# Design review: a minibinder against a Streptomyces toxin

A helical histidine, the first in a His-Glu-x-x-His motif, was the most distinctive residue of this site. The target was the toxin component of a Streptomyces toxin-antitoxin system, possibly a single domain of it.

Target sequence: MSKRKMTRLRAQIMAGIQPVPSDADALFESIRAYLETRVDVPVDLRFETFPDRTASGLAITLDDRIIIVVERNTTTLHQLVILSHEIWHVLMGECHAHPLPEATIAARGLTDRLNLDVGTLKALAARSHTSNAGEEADAETFGLLLGTAFRPYLEDRPASEGVAARIQASLGHRIP

Starting binder, 69 residues: NIYIRGSYSRKSQLRHLEHLMDQKEFLLKEFIKLLKNDPNPSKKDVDFFIKAIKEREKEIEEMIEVIKR

Co-folded model of the target and the binder:
């Protein structure tokens, strides 16, 4: 059901960042810049060491900007999966959601590094929210779907024909 | 303001590891099919599978190190 929306969004994003960079830093910057064209506010993409046993990613939507934070101490492909998970929330999220306890703890632990002001911290602490388990499940699926679509481009080129092309296409749809 | 995150960090790590293991398993099965069904597989196809499998193996090892804390 949501897979059609996910596949369509993945196609839009991949088209919007063409040519897809093979360098990881360039790829992350291309994704960040693409997001800015979609949300019409500055997008600040950060890599930070999250407090132990909290979250792996944060998406903080403010009136004048969006901050996305991804775990620094993991693999590049895992970082792309985490970032892709947050992209789903940023682009397809419906409303204010109550943060998971882990996310609140992570935001508090990263306050100084993110330069969040007092008003922002109070808003995060005071939020009421409707939990949307369906949106979180979709974000998890999209995270894998989009995040791993970048694999053929990182240090490798996408296969364009034959067995390799068929196998890469199959891998791009395998979500556990 | 809206903020949304991935799941609990251990869950995110394990989910990624599970994904990598599934991809490696798929690659191994398809490689075996190629070798069984084609008596003279191209070097290009063989090299693709070997590289893709080794890539997942390396990433699996890296994720295990991340998980070990």
């Amino acid at each position: 059901m949501s897979k059609r929306k996910m596949t369509r969004l993945r196609a839009q994003i991949m088209a919007g960042i063409q040519p897809v960079p093979s360098d990881a830093d360039a790829l992350f910057e291309s994704i960040r810049a693409y997001l800015e064209t979609r949300v019409d506010v500055p997008v600040d993409l950060r890599f930070e060491t999250f407090p132990d046993r909290t979250a792996s990613g944060l998406a903080i939507t403010l009136d004048d900007r969006i901050i996305i934070v991804v775990e620094r101490n993991t693999t590049t492909l895992h970082q792309l999966v985490i970032l892709s998970h947050e992209i789903w929330h940023v682009l397809m999220g419906e409303c204010h959601a109550h943060p998971l306890p882990e996310a609140t703890i992570a935001a508090r632990g990263l306050t100084d590094r993110l330069n969040l002001d007092v008003g922002t911290l109070k808003a995060l602490a005071a939020r009421s929210h409707t939990s949307n388990a369906g949106e979180e499940a979709d974000a998890e699926t999209f995270g894998l779907l989009l995040g791993t679509a970048f694999r053929p481009y990182l240090e490798d080129r996408p296969a364009s024909e034959g067995v390799a092309a068929r196998i890469q296409a199959s891998l791009g749809h395998r979500i556990p | 303001n809206i903020y949304i995150r991935g799941s609990y960090s251990r869950k995110s790590q394990l989910r990624h590891l599970e994904h990598l293991m599934d991809q490696k398993e798929f690659l191994l099965k398809e490689f075996i099919k190629l070798l069984k069904n084609d008596p003279n597989p191209s070097k290009k196809d063989v090299d693709f599978f070997i590289k893709a499998i080794k890539e997942r193996e390396k990433e699996i090892e890296e994720m295990i190190e991340v998980i070990k804390r």

The binder presented an N-terminal strand and two helices. All structures and binding outcomes here were computed rather than measured. Each candidate was made from, and compared with, the best design so far, called the parent.

## 1. Q23F and E59Y

In the binder's first helix, Q23 hydrogen-bonded to the backbone of target L171; in its second, E59 formed a salt bridge with target R151. As I read the prediction, Q23F with E59Y was a large loss for binding.

F23 lay against target I167, L171 and R174, and Y59 against L77. Aromatic packing probably failed to repay the lost polar bonds, though neither substitution was isolated.

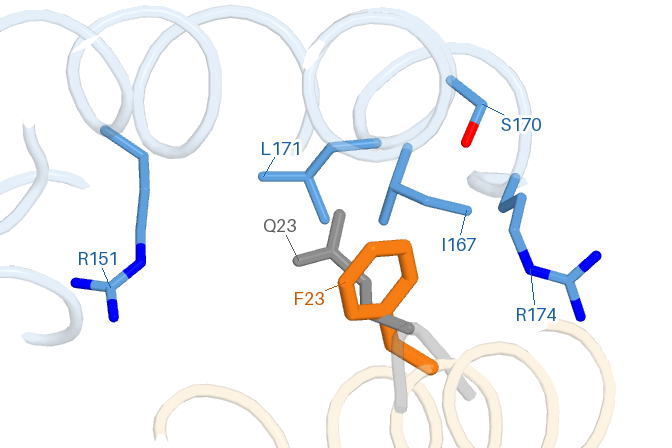
Q23F near target I167, L171 and R174, with the old side chain gray, the new one orange and target residues blue. Here and below, any dashes link polar atoms that lie close in one sampled model; a bond that most other predictions lack is treated as absent in the text.

## 2. I4V and Y8W

On the binder's strand, I4 grazed target L58 and A59, and Y8 rested on E102. The predicted consequence of I4V with Y8W was that binding held.

V4 met target I60 and W8 kept E102, consistent with two conservative exchanges.

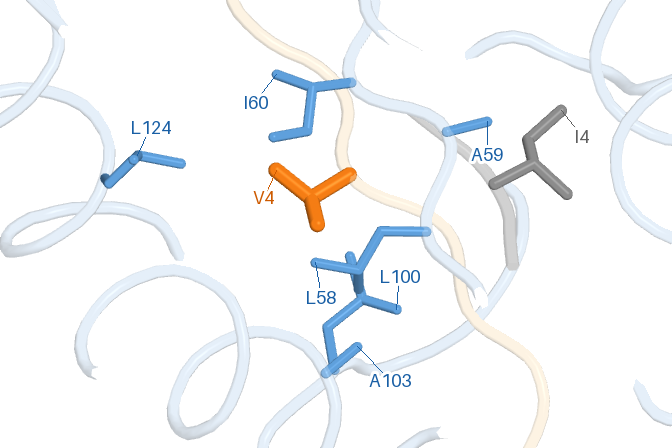
I4V near target L58, A59 and I60, with the old binder laid onto the new pose.

## 3. G6S and R69Q

Binder G6 brushed the region around target H85 and E86, while terminal R69 had no steady partner. The computed verdict on G6S with R69Q was an impaired binder.

S6 hydrogen-bonded to target A59 and E86, and Q69 to R53, but binder Y8 and S9 lost their holds on target E102, T54 and A55. These contacts did not clearly explain the decline.

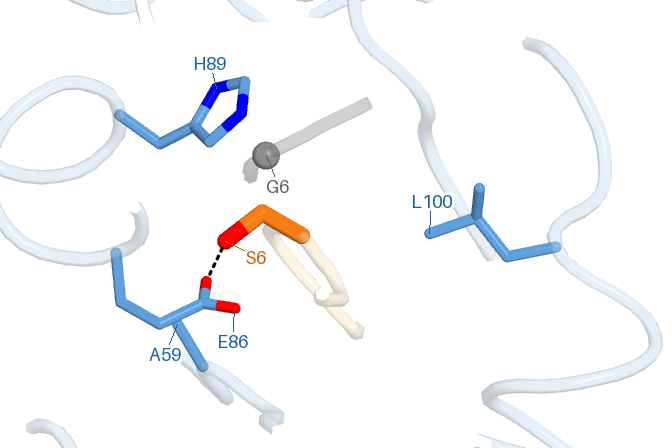
G6S near target A59, E86 and H89, with the old binder laid onto the new pose.

## 4. G6Y and F48N

Binder G6 made only glancing contacts, whereas second-helix F48 covered target A164, I167 and Q168. The binder bearing G6Y and F48N was predicted to engage far less tightly than the parent.

The pose shifted, and neither new residue found firm contact. Crowding at the strand, loss of a hydrophobic anchor, or both could have been responsible.

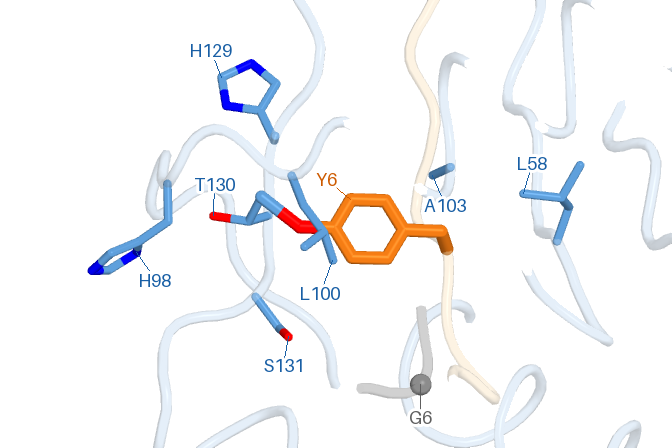
G6Y near target L58, H98 and L100, with the old binder laid onto the new pose.

## 5. Y3T

Binder Y3 sat loosely near target A59, I60 and L124. Against the target, Y3T made for an essentially unchanged binder in the prediction.

T3 paired its backbone with target T61. Threonine suits strands, but this local pairing was apparently insufficient for a gain.

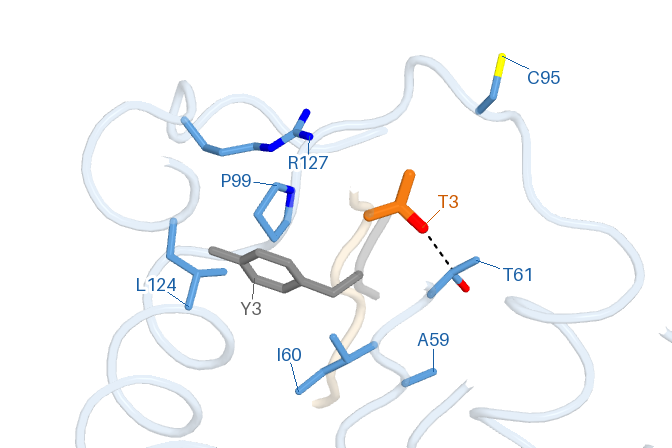
Y3T beside target I60, T61 and L124.

## 6. S7R

Binder S7 skimmed target A55, S56, H85 and E136. Carrying S7R, the binder formed a modelled interaction that roughly matched the parent's.

R7 paired with the target's S56 backbone and formed a salt bridge with E140. Binder K11 lost its own bridge to that glutamate, suggesting that one charge had merely replaced another.

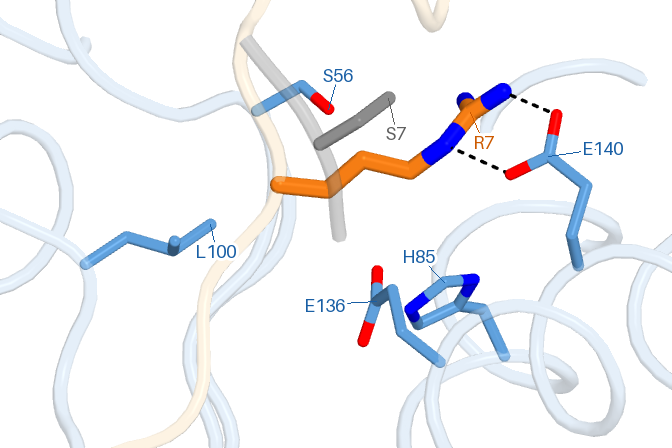
S7R near target S56, H85 and E140.

## 7. Y3K and R5L

Binder Y3 and R5 both hovered near the target strand around A59, making little contact. To my eye, Y3K with R5L was a predicted gain for binding, and this candidate became the parent.

K3 paired backbones with target T61, and binder L5 and G6 did so with A59. L5 also nestled against target I60, T61 and V90. Closer strand pairing backed by a hydrophobic side chain probably helped, although the credit could not be divided.

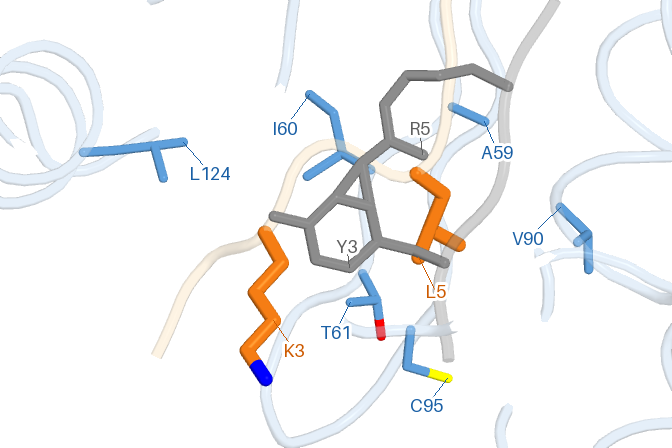
Y3K and R5L near target A59, T61 and V90, with the old binder laid onto the new pose.

## 8. Y8W and V66A

Binder Y8 now paired with target S56 and G57 and lay against V81, I82 and H85; second-helix V66 touched target H78. With Y8W and V66A, predicted binding worsened.

W8 kept those contacts and added target H78, while A66 lost its hold and binder S12 left target E140. Either the larger ring or the trimmed valine might have been the cost.

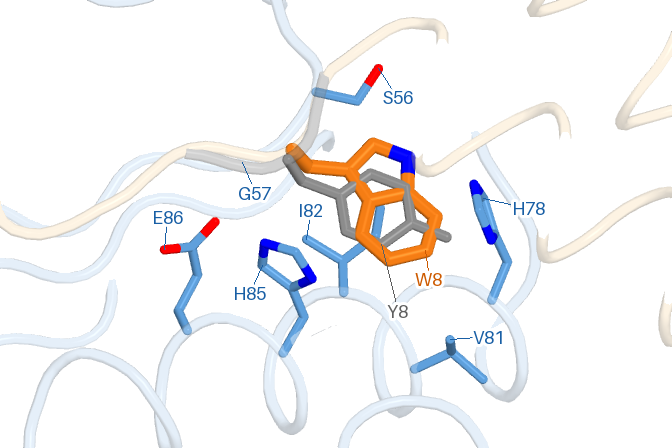
Y8W among target H78, V81, I82 and H85.

## 9. K51E and A52M

On the binder's second helix, K51 faced the like charge of target R157, which A52 only brushed. The computed verdict on K51E with A52M was an equivalent binder.

E51 formed a salt bridge with R157, and M52 stayed loosely engaged. Water may have screened the new charge pair.

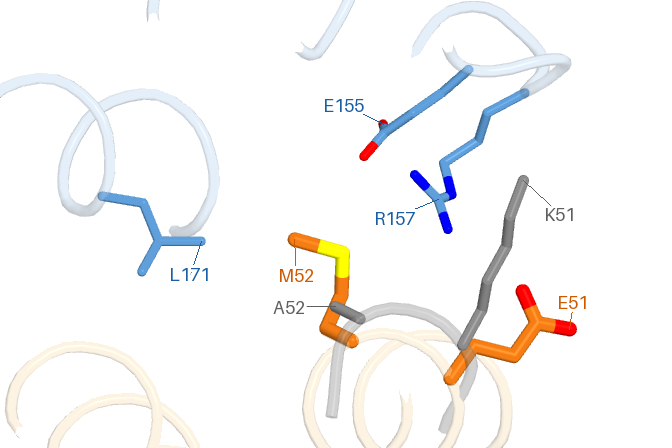
K51E and A52M near target E155, R157 and L171.

## 10. S7A

Binder S7 bonded through its backbone to target H85 and E86 and touched A103. The binder bearing S7A was expected to engage about as tightly as the parent.

A7 retained the H85 and A103 contacts, so the hydroxyl seemed dispensable.

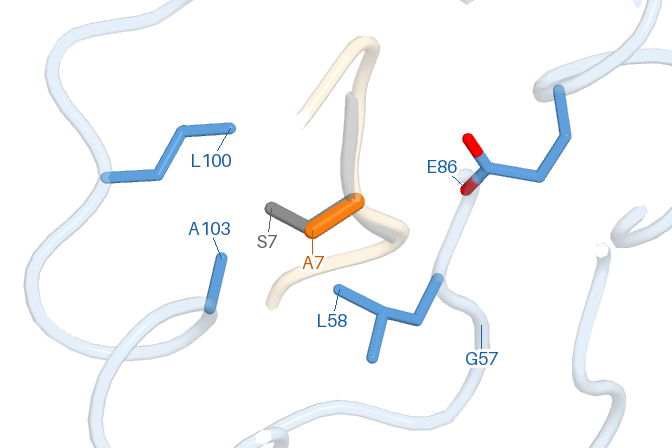
S7A near target E86, L100 and A103.

## 11. Y8E and H16F

Binder Y8 lay between the target's S56 strand and H85 helix; first-helix H16 touched target H78, V81 and L144. Y8E with H16F made for a binder of about unchanged predicted affinity.

E8 lost the tyrosine's packing and backbone bonds, while F16 met target L77, H78 and V81. A loss and a gain may have cancelled.

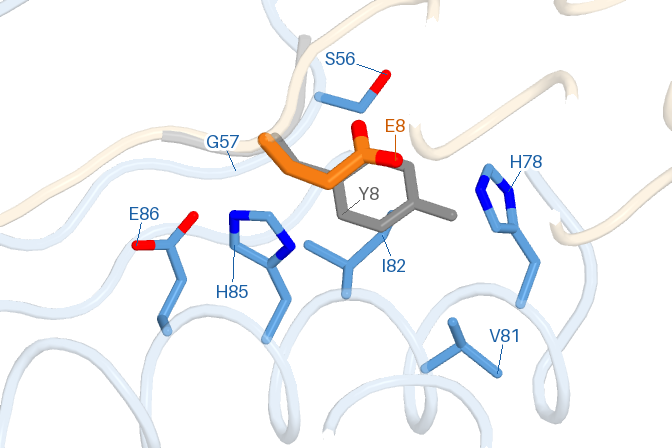
Y8E near target S56, I82 and H85.

## 12. H16F

Binder H16, resting on target H78, V81 and L144, was now replaced alone. Carrying H16F, the binder formed a stronger predicted interaction than the parent, and the substitution was kept.

F16 preserved those contacts and added target L77. A nonpolar ring likely suited this largely aliphatic patch better than histidine. The comparison also implied that Y8E had offset this benefit in candidate 11.

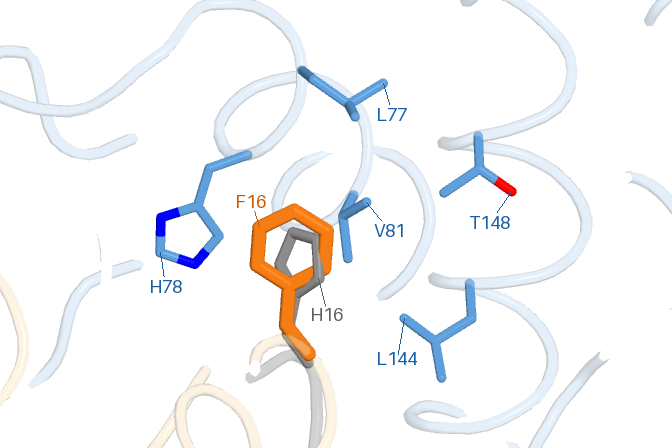
H16F among target L77, H78, V81 and L144.

## 13. Y8M and E59N

Binder Y8 still spanned target S56, I82 and H85, and E59 paired with R151. In my reading, Y8M with E59N was a loss for predicted binding.

M8 gave up the ring's packing and the backbone pairing, and N59 held target R151 by a hydrogen bond instead of a salt bridge. Either change could have contributed.

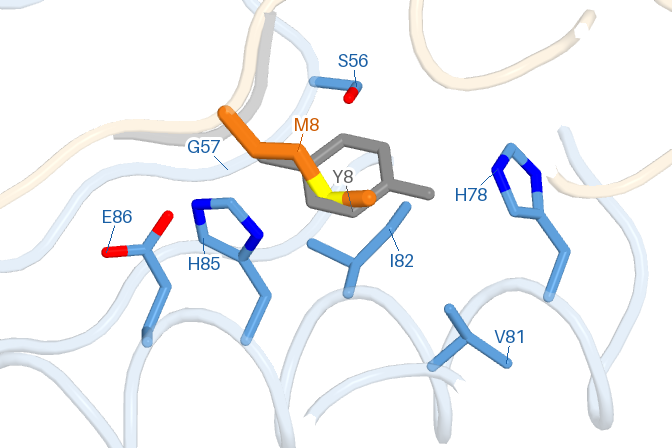
Y8M near target S56, G57, I82 and H85.

## 14. I2G and F26W

Binder I2, just before the strand, touched target I60, T120 and L124; first-helix F26 covered target I167, S170, L171 and R174. After I2G and F26W, computed binding held.

G2 largely let go, while W26 kept the same partners. Position 2 may have mattered little, unless the larger ring compensated.

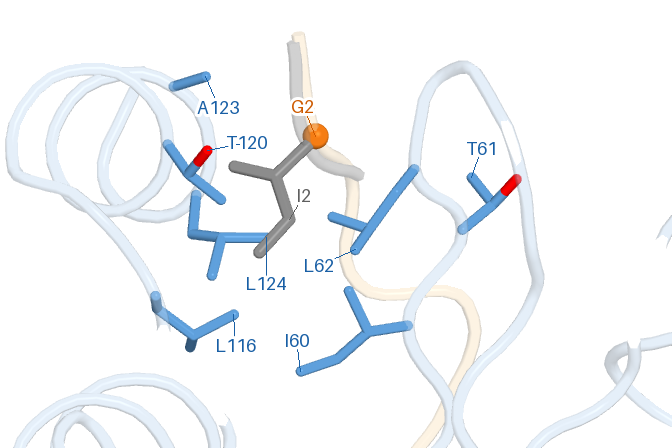
I2G near target I60, T120 and L124.

## 15. Q13N and M63A

Binder Q13, on the first helix, hydrogen-bonded to target S56; M63, on the second, leaned on target H78. The predicted verdict on Q13N with M63A was an improved binder, which became the parent.

N13 bonded to both S56 and H78, A63 drew back, and binder E55 gained a salt bridge with target R151. Removing methionine may have made room for the new bond to H78, but neither substitution was tried alone.

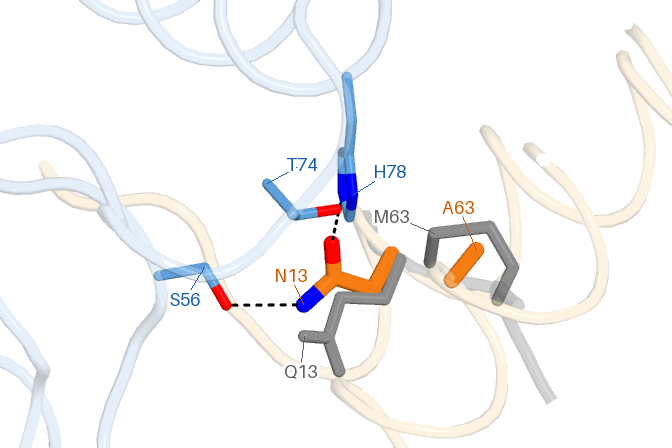
Q13N and M63A near target S56, T74 and H78.

## 16. L27V

Binder L27, on the first helix, rested against target L171. The binder bearing L27V was modelled to engage about as tightly as the parent.

V27 still reached L171, so a smaller hydrophobic residue apparently sufficed.

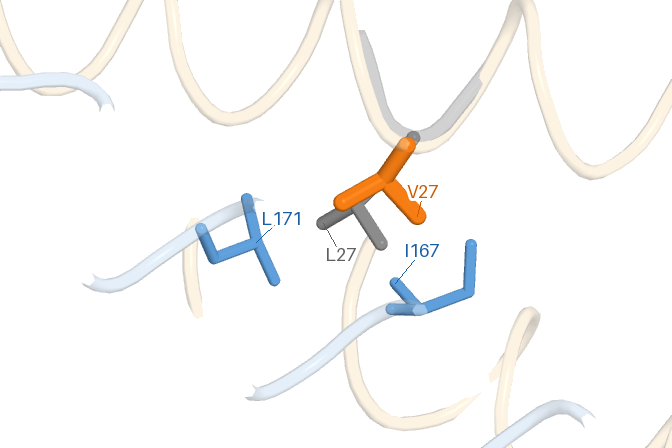
L27V beside target I167 and L171.

## 17. I2L and S12D

Binder I2 sat among target I60, L62 and L116, and S12 hydrogen-bonded to E136 and E140. I2L with S12D made for an effectively unchanged binder by prediction.

L2 packed similarly, while D12 traded those bonds for a like charge near both glutamates. The contacts did not explain why this was tolerated.

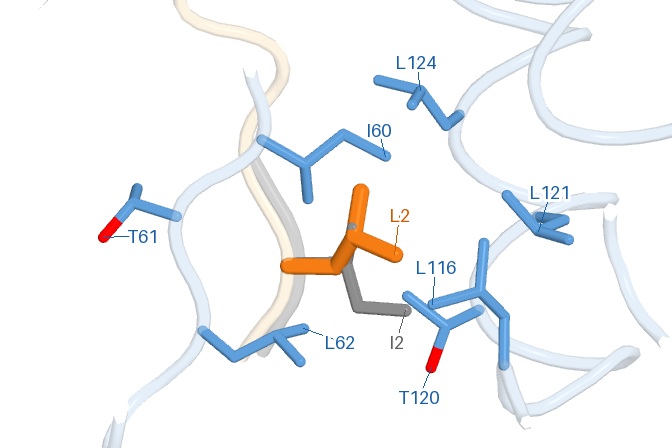
I2L among target I60, L62, L116 and T120.

## 18. Y8H

Binder Y8 paired with target S56 and G57 and covered V81, I82 and H85. Carrying Y8H, the binder formed a predicted interaction comparable to the parent's, and tyrosine stayed.

H8 kept the backbone pairing and contact with I82 and H85, suggesting that a smaller ring could serve.

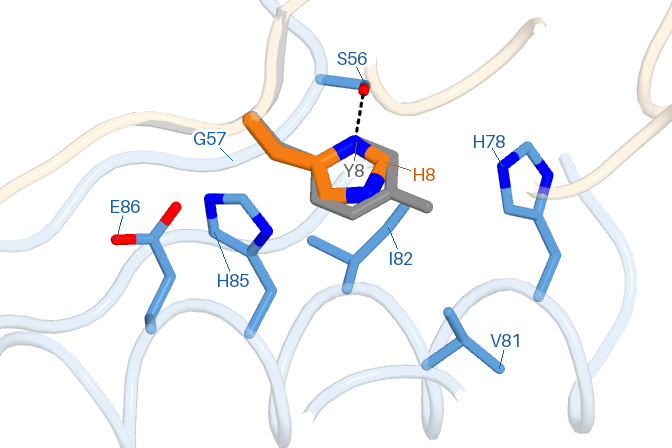
Y8H near target S56, G57, I82 and H85.

## The resulting design

Candidate 15 was the best overall. It carried Y3K, R5L, Q13N, H16F and M63A, and its predicted binding was far better than the starting binder's, with a confidently modelled interface.

Final sequence: NIKILGSYSRKSNLRFLEHLMDQKEFLLKEFIKLLKNDPNPSKKDVDFFIKAIKEREKEIEEAIEVIKR

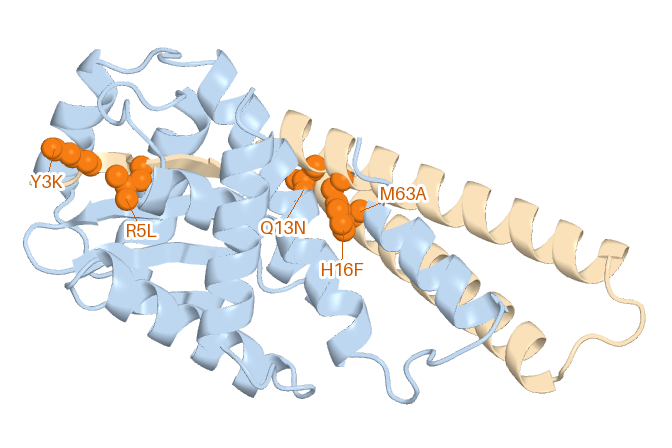
The final complex, with the target pale blue, the binder pale orange and side chains changed from the start as orange spheres.

## What the predictions favored

The predictions favored a binder strand, positions 3 to 8, paired along target S56 to T61, with K3 and hydrophobic L5 introduced together. Position 8 kept its place beside target H85 with a ring, tyrosine and histidine doing about equally well. Phenylalanine at 16, against target L77, H78 and V81, was the only gain traced to a single substitution. Short, polar N13 and small A63 were favored as a pair near target H78.

Farther along, binder F26, L27, F48 and F49 covered the target's hydrophobic stretch from V163 to L171. Binder D22, Q23 and E59 supplied polar links to target R174, the L171 backbone and R151, respectively.

The predictions argued against glutamate at binder position 8. They also disfavored candidates that enlarged G6, put methionine at 8, combined W8 with A66, or replaced Q23, F48 or E59, although each of those warnings rested on paired substitutions. An added salt bridge or hydrogen bond often left predicted binding where it was.